The target was a sulfotransferase family protein from Roseobacteraceae.

Target sequence: MISHPHRTIFVHIPKCGGQSVEQAFLDDLGLDWGQRAPLMLGRNPSKAVGPPRLAHLSAAQYTRHHFVTDKMWDDYFTFTVVRDPVARAVSLFNHLRPVETLRAFVHDWLPAQFTRAPDDRSAKFHFVRPQVDFLAGDGGTLLPDRVFHLETLGRDWPALQNTANLGAPLPHRNRSVDGATRRDLADKDLDQIVVLYAKDFEAFGYTQDAGQPKRRLFPSFGKGA

Starting nanobody, numbered sequentially rather than by an antibody scheme: ELQLVESGGGLVQAGGSLTVSCAASGFNVRRKAMGWSRQAPGKERELVAYIDVDGVTYYEDTVKGRFTISRDNAKNTLYLQMNSLKPEDTAMYYCARYKWESFEPTYWGQGTQVTVSG

Predicted structure:
């Protein structure tokens, strides 16, 4: 998503709650969801470069494919929302339903997608790839200015609002009870998810146990006043 | 074009105070993680003060309580207020821009010399 009025870019990782974030930016502009195209939330008209939906441009793709200049990327506030990789995997299954069971998804279908896919629009791998792959540039450095965690986004929302100059609250949505849940995963399913998404657990401080992510530590010094 | 230009360095007596400034162009200091590092002769460059995108500040233990990092959005400038200066604080002071939770800066300034005598 790009909001020029907010001078803000949101790297929307699939199944990390990004539609609620995008709705907040639309609300702030007086736009409804049907009017989302100006924020680059529509279909990608290019057949040559980028994903089928512009919302899912990776951080590197914004500049690599000339959707923004390097100057715009550096000037704009750039952020993302990451999610517990186990919860995301269940959400991917519920959304895609490429096979009938969560077990077949985790052990058969999902591993089959984990090939060295080009950064192209035809690969289902782009939708299911590790979250790190949306954020990393050349050499593995994370490109966004700020990484929020979905599990704490409500608490951190005032910080996002202040930095992005965003007035709208985070939209409340009713919980869907449709589909599989984390409780439907056996231990072997969890182990496989940890193998496939190992980069995300390491990069964002998640564990295979449900809970708050562990914070990455800066060099040995404390918070100041 | 992205630039970080430090100024305000100089010679100061032990126990004195000095403020160094970092004027930024090509980006907004309010929306980026920023820091001050220093390099004494024959030593490695060390991060001494850091301010994250949310405005939370961090200090190296030997400067905590004496140094204050701040930013002025209207001037697009990062500051380091240094009080109770010691001869051990003598170094080249560098402004840097960071990505979120990265130990590696994305841009360095050219530095400003701080020399503490006594």
């Amino acid at each position: 998503m790009i909001s020029h009025p907010h001078r803000t870019i949101f790297v929307h990782i699939p199944k990390c709650g990004g539609q609620s974030v995008e709705q907040a930016f639309l609300d702030d502009l007086g736009l409804d969801w049907g009017q989302r195209a100006p924020l680059m939330l529509g279909r990608n008209p290019s057949k040559a470069v980028g994903p089928p939906r512009l919302a899912h441009l990776s951080a590197a793709q914004y500049t690599r494919h000339h959707f923004v200049t390097d100057k715009m990327w550096d000037d704009y506030f750039t952020f993302t929302v990451v999610r517990d990789p186990v919860a995301r995997a269940v959400s991917l299954f519920n959304h895609l339903r490429p096979v009938e069971t969560l077990r077949a998804f985790v052990h058969d279908w999902l591993p089959a997608q984990f090939t060295r896919a080009p950064d192209d629009r035809s690969a289902k791998f782009h939708f299911v790839r590790p979250q790190v792959d949306f954020l990393a540039g050349d050499g593995g450095t994370l490109l966004p200015d700020r990484v929020f965690h979905l599990e704490t986004l409500g608490r951190d929302w005032p910080a996002l609002q202040n930095t992005a100059n965003l007035g709208a609250p985070l939209p409340h949505r009713n919980r869907s009870v449709d589909g599989a849940t984390r409780r439907d995963l056996a231990d072997k399913d969890l182990d496989q998810i940890v193998v496939l998404y190992a980069k995300d657990f390491e990069a964002f401080g998640y564990t295979q146990d449900a809970g708050q992510p562990k914070r990455r530590l800066f060099p040995s010094f404390g918070k100041g006043a | 074009e992205l630039q970080l230009v430090e100024s305000g360095g100089g010679l100061v007596q032990a126990g004195g105070s000095l403020t160094v400034s970092c004027a930024a162009s090509g980006f907004n200091v309010r929306r980026k993680a920023m820091g001050w590092s220093r390099q004494a002769p024959g030593k490695e460059r060390e991060l001494v003060a850091y301010i994250d995108v949310d405005g939370v500040t961090y200090y190296e233990d030997t400067v905590k309580g004496r140094f204050t990092i701040s930013r002025d959005n209207a001037k697009n400038t990062l500051y380091l207020q240094m009080n109770s200066l010691k001869p051990e604080d003598t170094a080249m002071y560098y402004c840097a821009r960071y990505k979120w939770e990265s130990f590696e800066p994305t841009y360095w300034g050219q530095g400003t010399q701080v020399t503490v005598s006594g």

All structures and binding effects described here came from computation, not experiment.

The first round made the swap T57→P in the binder's CDR2, and predicted affinity increased greatly. T57 had formed a backbone hydrogen bond with target G224, whereas proline made no lasting contact. Elsewhere, binder R30 and E101 settled against target T163 and R216, respectively, while binder V53 left target T163 and binder Y58 left target F221. Proline restricts the backbone, so it may have acted through the shape of the loop. This variant became the working design.

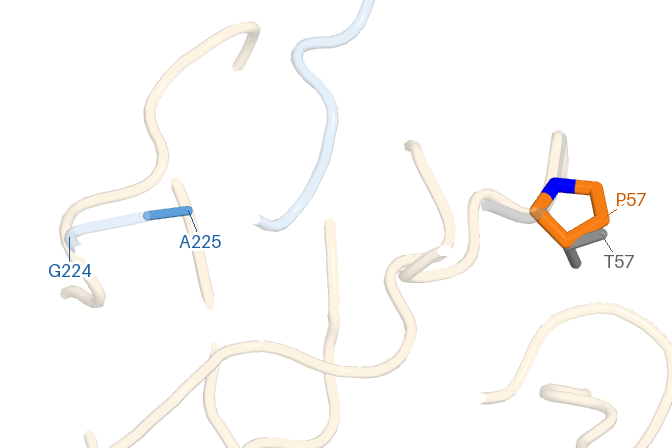
T57→P near target G224 and A225, with the old side chain in gray, the new one in orange and target residues in blue. Only one of the repeated predictions is pictured each time, with dashes for its possible hydrogen bonds; the text counts only contacts that most of the models share.

Round two tried Y59→R, also in CDR2, and the swap was predicted to destabilize the complex. The tyrosine had only grazed target F221, and arginine found no steady partner. So small a change in contacts did little to explain the loss. Y59 stayed.

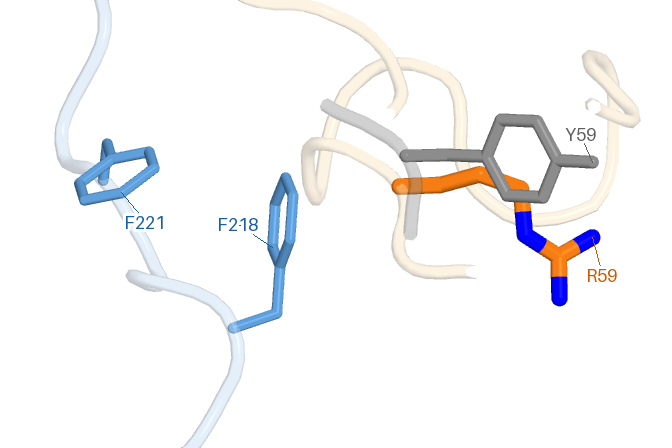
Y59→R beside target F218 and F221.

With E101→D in CDR3, round three made the nanobody less likely to bind, by the model. Both acids lay against target R216 and formed a salt bridge with it, but only E101 added a backbone hydrogen bond. Aspartate is one methylene shorter and may have kept the charge pair at the expense of backbone position. The swap was dropped.

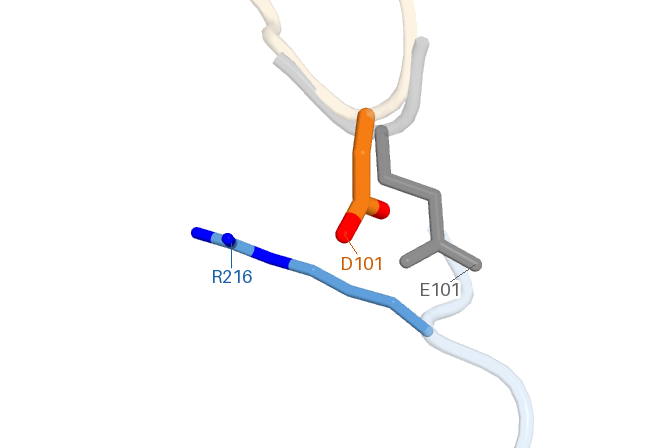
E101→D beside target R216.

Round four combined D54→F in CDR2 with E101→K, and predicted affinity decreased sharply. Binder D54 and E101 had formed salt bridges with target R146 and R216, respectively, and the new variant could not be placed reliably on the target. Phenylalanine cannot supply a countercharge and lysine would repel arginine, so either swap could have contributed. Neither was kept.

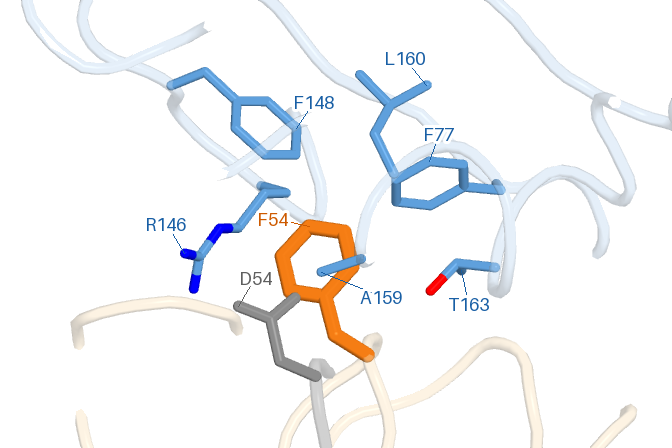
D54→F among target residues including F77, R146 and F148.

In round five, F103→W in CDR3 was predicted to stabilize the complex. Phenylalanine had rested on target F218 and P219. Tryptophan kept both and reached target F221, which binder Y58 also regained. The larger ring probably covered this hydrophobic stretch more fully, and W103 entered the working design.

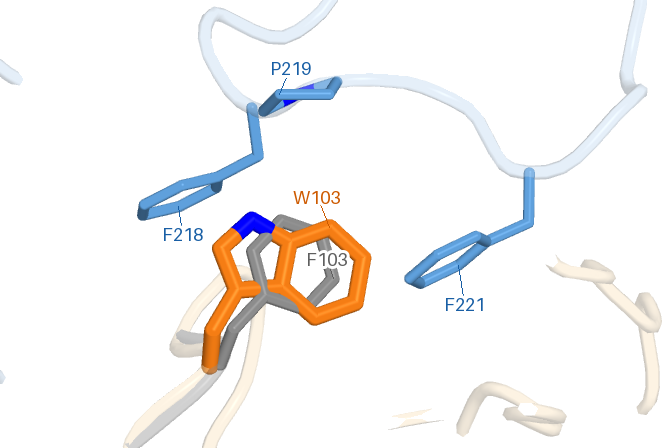
F103→W with target F218, P219 and F221.

Round six paired K99→R with E101→G in CDR3, and the model rated the nanobody more likely to bind. Arginine stayed against target L143 but lacked the lysine's hydrogen bond to its backbone, and glycine gave up the salt bridge to target R216. Between them, however, binder W100 gained contact with target L142 and F204. A more flexible loop may have let that tryptophan settle into a hydrophobic patch, although the effects of the swaps could not be separated. Both were carried forward.

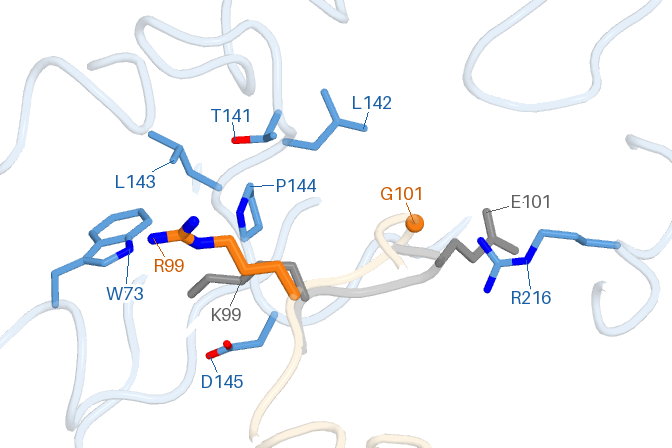
K99→R and E101→G near target residues including L142, L143, D145 and R216.

Round seven introduced F27→R in CDR1, which was predicted to destabilize the complex severely. Phenylalanine had lightly brushed target D74 and D75. Those acids might seem to invite a positive charge, but the arginine lay close to target R7, where repulsion was likely. Binder L2 also lost target D74, and binder R30 lost its hydrogen bond to target T163. New contacts, including a salt bridge from binder R97 to target D145, evidently did not compensate, and F27 remained.

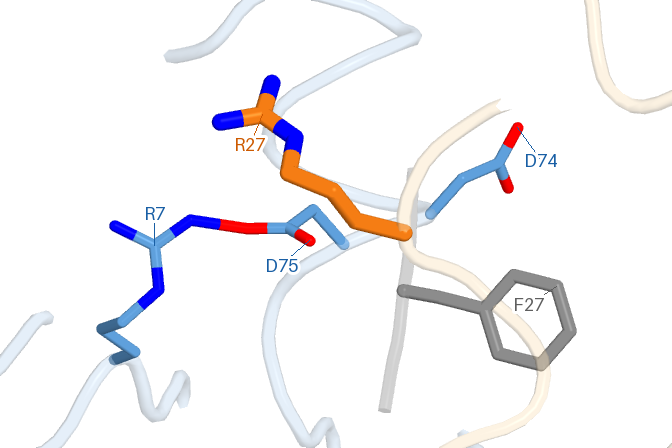
F27→R near target R7, D74 and D75.

Round eight made the CDR3 swaps R99→K and Y107→F, and predicted affinity decreased. Where arginine had leaned on target L143, lysine hydrogen-bonded to that residue's backbone and formed a salt bridge with target D145. Neither ring at binder position 107 engaged the target steadily. The contacts left the decline unexplained, and the working design kept R99 and Y107.

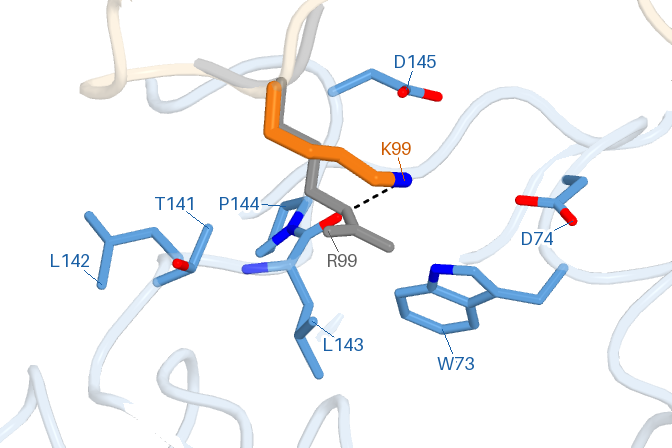
R99→K near target residues including L143, P144 and D145.

In round nine, R30→S in CDR1 and Y98→F in CDR3 left predicted affinity essentially unchanged. R30 had hydrogen-bonded to the backbone of target N162 and T163, while serine merely skimmed T163. Binder position 98 had no steady contact either way. Binder Y50 lost target F218, but binder R31 gained target R7 and T8, and binder W103 reached target S220. Gains and losses may have balanced, and the pair was not adopted.

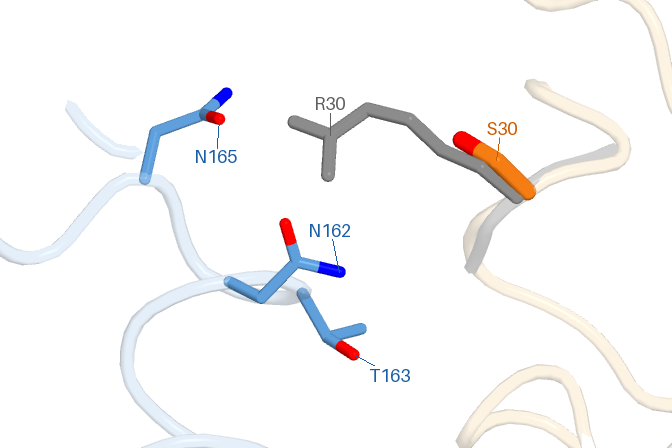
R30→S beside target N162, T163 and N165.

Round ten tested F27→Y, and by the model the variant was less likely to bind. Tyrosine touched target D74 and D75 as faintly as phenylalanine had. Binder R31 gained a hydrogen bond to target T8 and binder R97 a salt bridge to target D145, so the contacts did not account for the result. The added hydroxyl may have been awkward to accommodate, and F27 was retained.

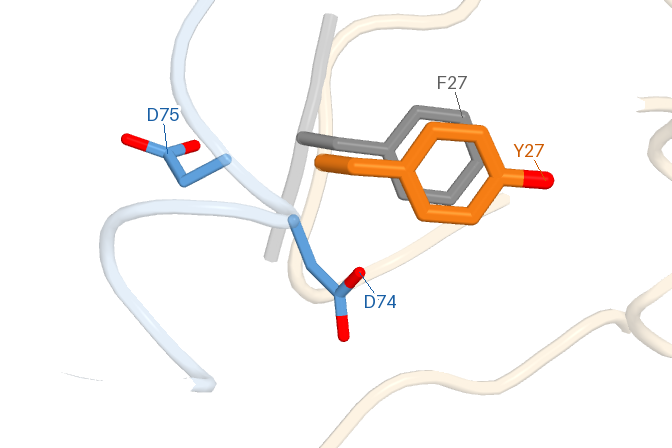
F27→Y beside target D74 and D75.

Round eleven joined R30→G with T106→A in CDR3, and predicted affinity increased. Glycine surrendered the arginine's hydrogen bonds to target N162 and T163, and binder position 106 had no steady partner before or after. Meanwhile, binder R31 gained a hydrogen bond to target T8, and binder V53 came against target R146. Glycine may have helped CDR1 adjust, but the T8 bond had also appeared in variants that brought no improvement, and neither swap was tested alone. Both joined the working design.

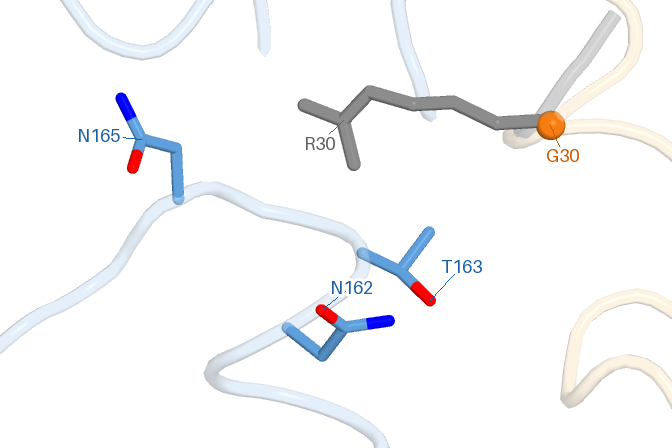
R30→G beside target N162, T163 and N165.

After G30→S and P57→T in round twelve, the nanobody was about as likely to bind as before, by the model. Serine, like glycine, only brushed target T163, and neither residue at binder position 57 held a target contact. This suggested that proline mattered less in this background than in the first round, though the accompanying swap left that uncertain. G30 and P57 stayed.

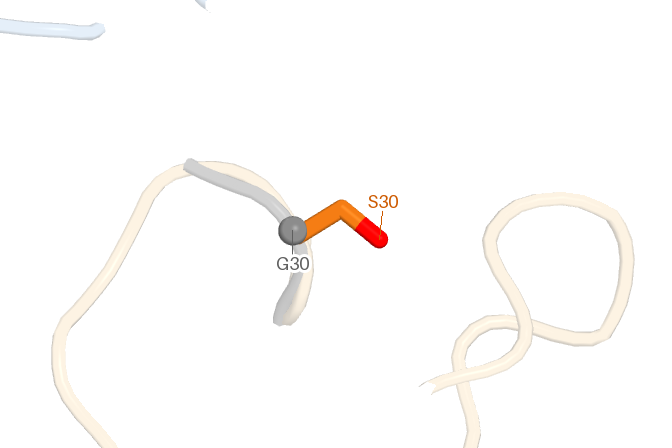
G30→S, with no target residue near enough to be drawn.

Round thirteen's CDR3 swaps, W103→F and P105→K, were predicted to destabilize the complex. Phenylalanine kept the tryptophan's contact with target P219 and added target A225, which binder W108 also reached. Lysine met target T141, where proline had had no partner. These added contacts did not explain the loss, which might have reflected the smaller ring or a loop loosened by removing proline. Both swaps were discarded.

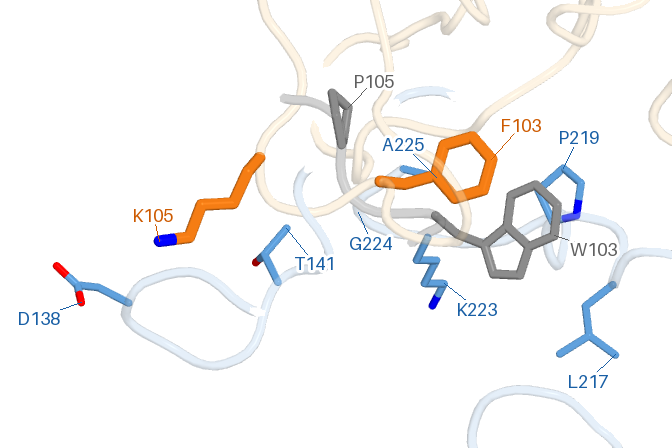
W103→F and P105→K near target residues including T141, P219 and A225.

Round fourteen brought Y58→F in CDR2 and Y107→R, with no appreciable change in the predicted stability of the complex. The ring at binder position 58 moved from target F218 to F221, which binder Y50 also contacted, and binder position 107 still had no steady partner. Binder R31 came near the like charge of target R7. One aromatic contact may simply have replaced another, and the working design stood.

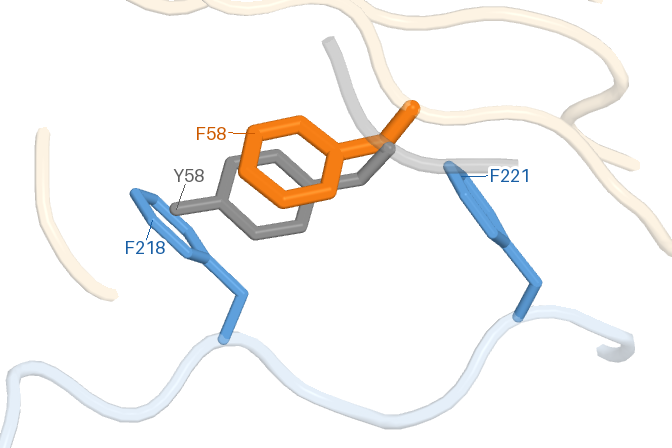
Y58→F with target F218 and F221.

Round fifteen combined R31→K in CDR1 with E104→I in CDR3, and predicted affinity decreased. R31 had hydrogen-bonded to target T8 and to the backbone of target H6, R7 and T163. Lysine still lay against target F77 and T163 but made none of those bonds, and binder V53 lost target R146. Binder position 104 made no steady contact in either form. Losing arginine's branched array of hydrogen-bond donors was thus the likelier cause, though it was not isolated. Neither swap was kept.

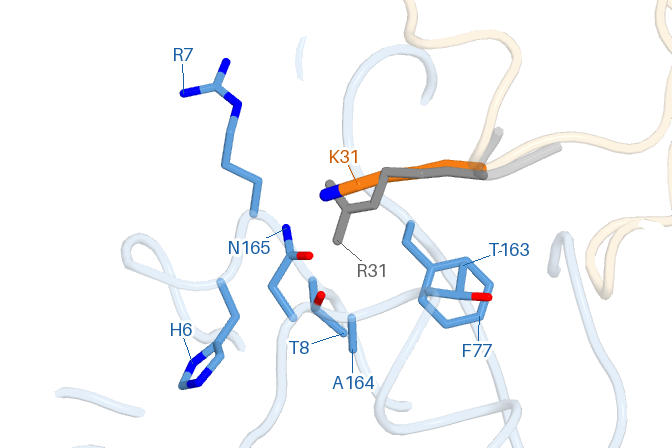
R31→K among target residues including H6, R7, T8, F77 and T163.

The best design overall was the working design from round eleven, carrying R30→G, T57→P, K99→R, E101→G, F103→W and T106→A. Its predicted affinity was far higher than that of the starting nanobody, and its interface was modelled with confidence.

Final sequence: ELQLVESGGGLVQAGGSLTVSCAASGFNVGRKAMGWSRQAPGKERELVAYIDVDGVPYYEDTVKGRFTISRDNAKNTLYLQMNSLKPEDTAMYYCARYRWGSWEPAYWGQGTQVTVSG

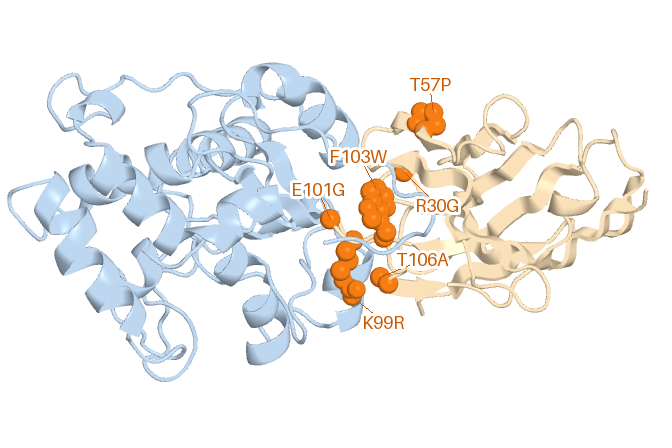
The final complex, with the target in pale blue, the binder in pale orange and side chains that differ from the start as orange spheres.

For this target, the predictions favored polar anchors combined with large aromatic side chains. In CDR1, arginine at 31 supplied hydrogen bonds around target H6 to T8 and T163, and lysine at 32 paired with target D145. Binder D54 and R97 complemented the charges of target R146 and D74. The hydrophobic contacts came chiefly from binder V53 against target F77, binder W100 against target L142, V147 and F204, and aromatic rings at binder 58 and 103 along target F218 and P219, with tryptophan preferred at 103.

The predictions also favored proline at binder 57, at least in the starting background, and glycines at 30 and 101 alongside their companion swaps, although these residues hardly contacted the target. They disfavored arginine or tyrosine in place of binder F27, arginine at 59, aspartate in place of glutamate at 101, and the paired swaps that removed R31, D54, R99 or W103. An extra salt bridge or contact was not by itself a reliable sign of higher predicted affinity.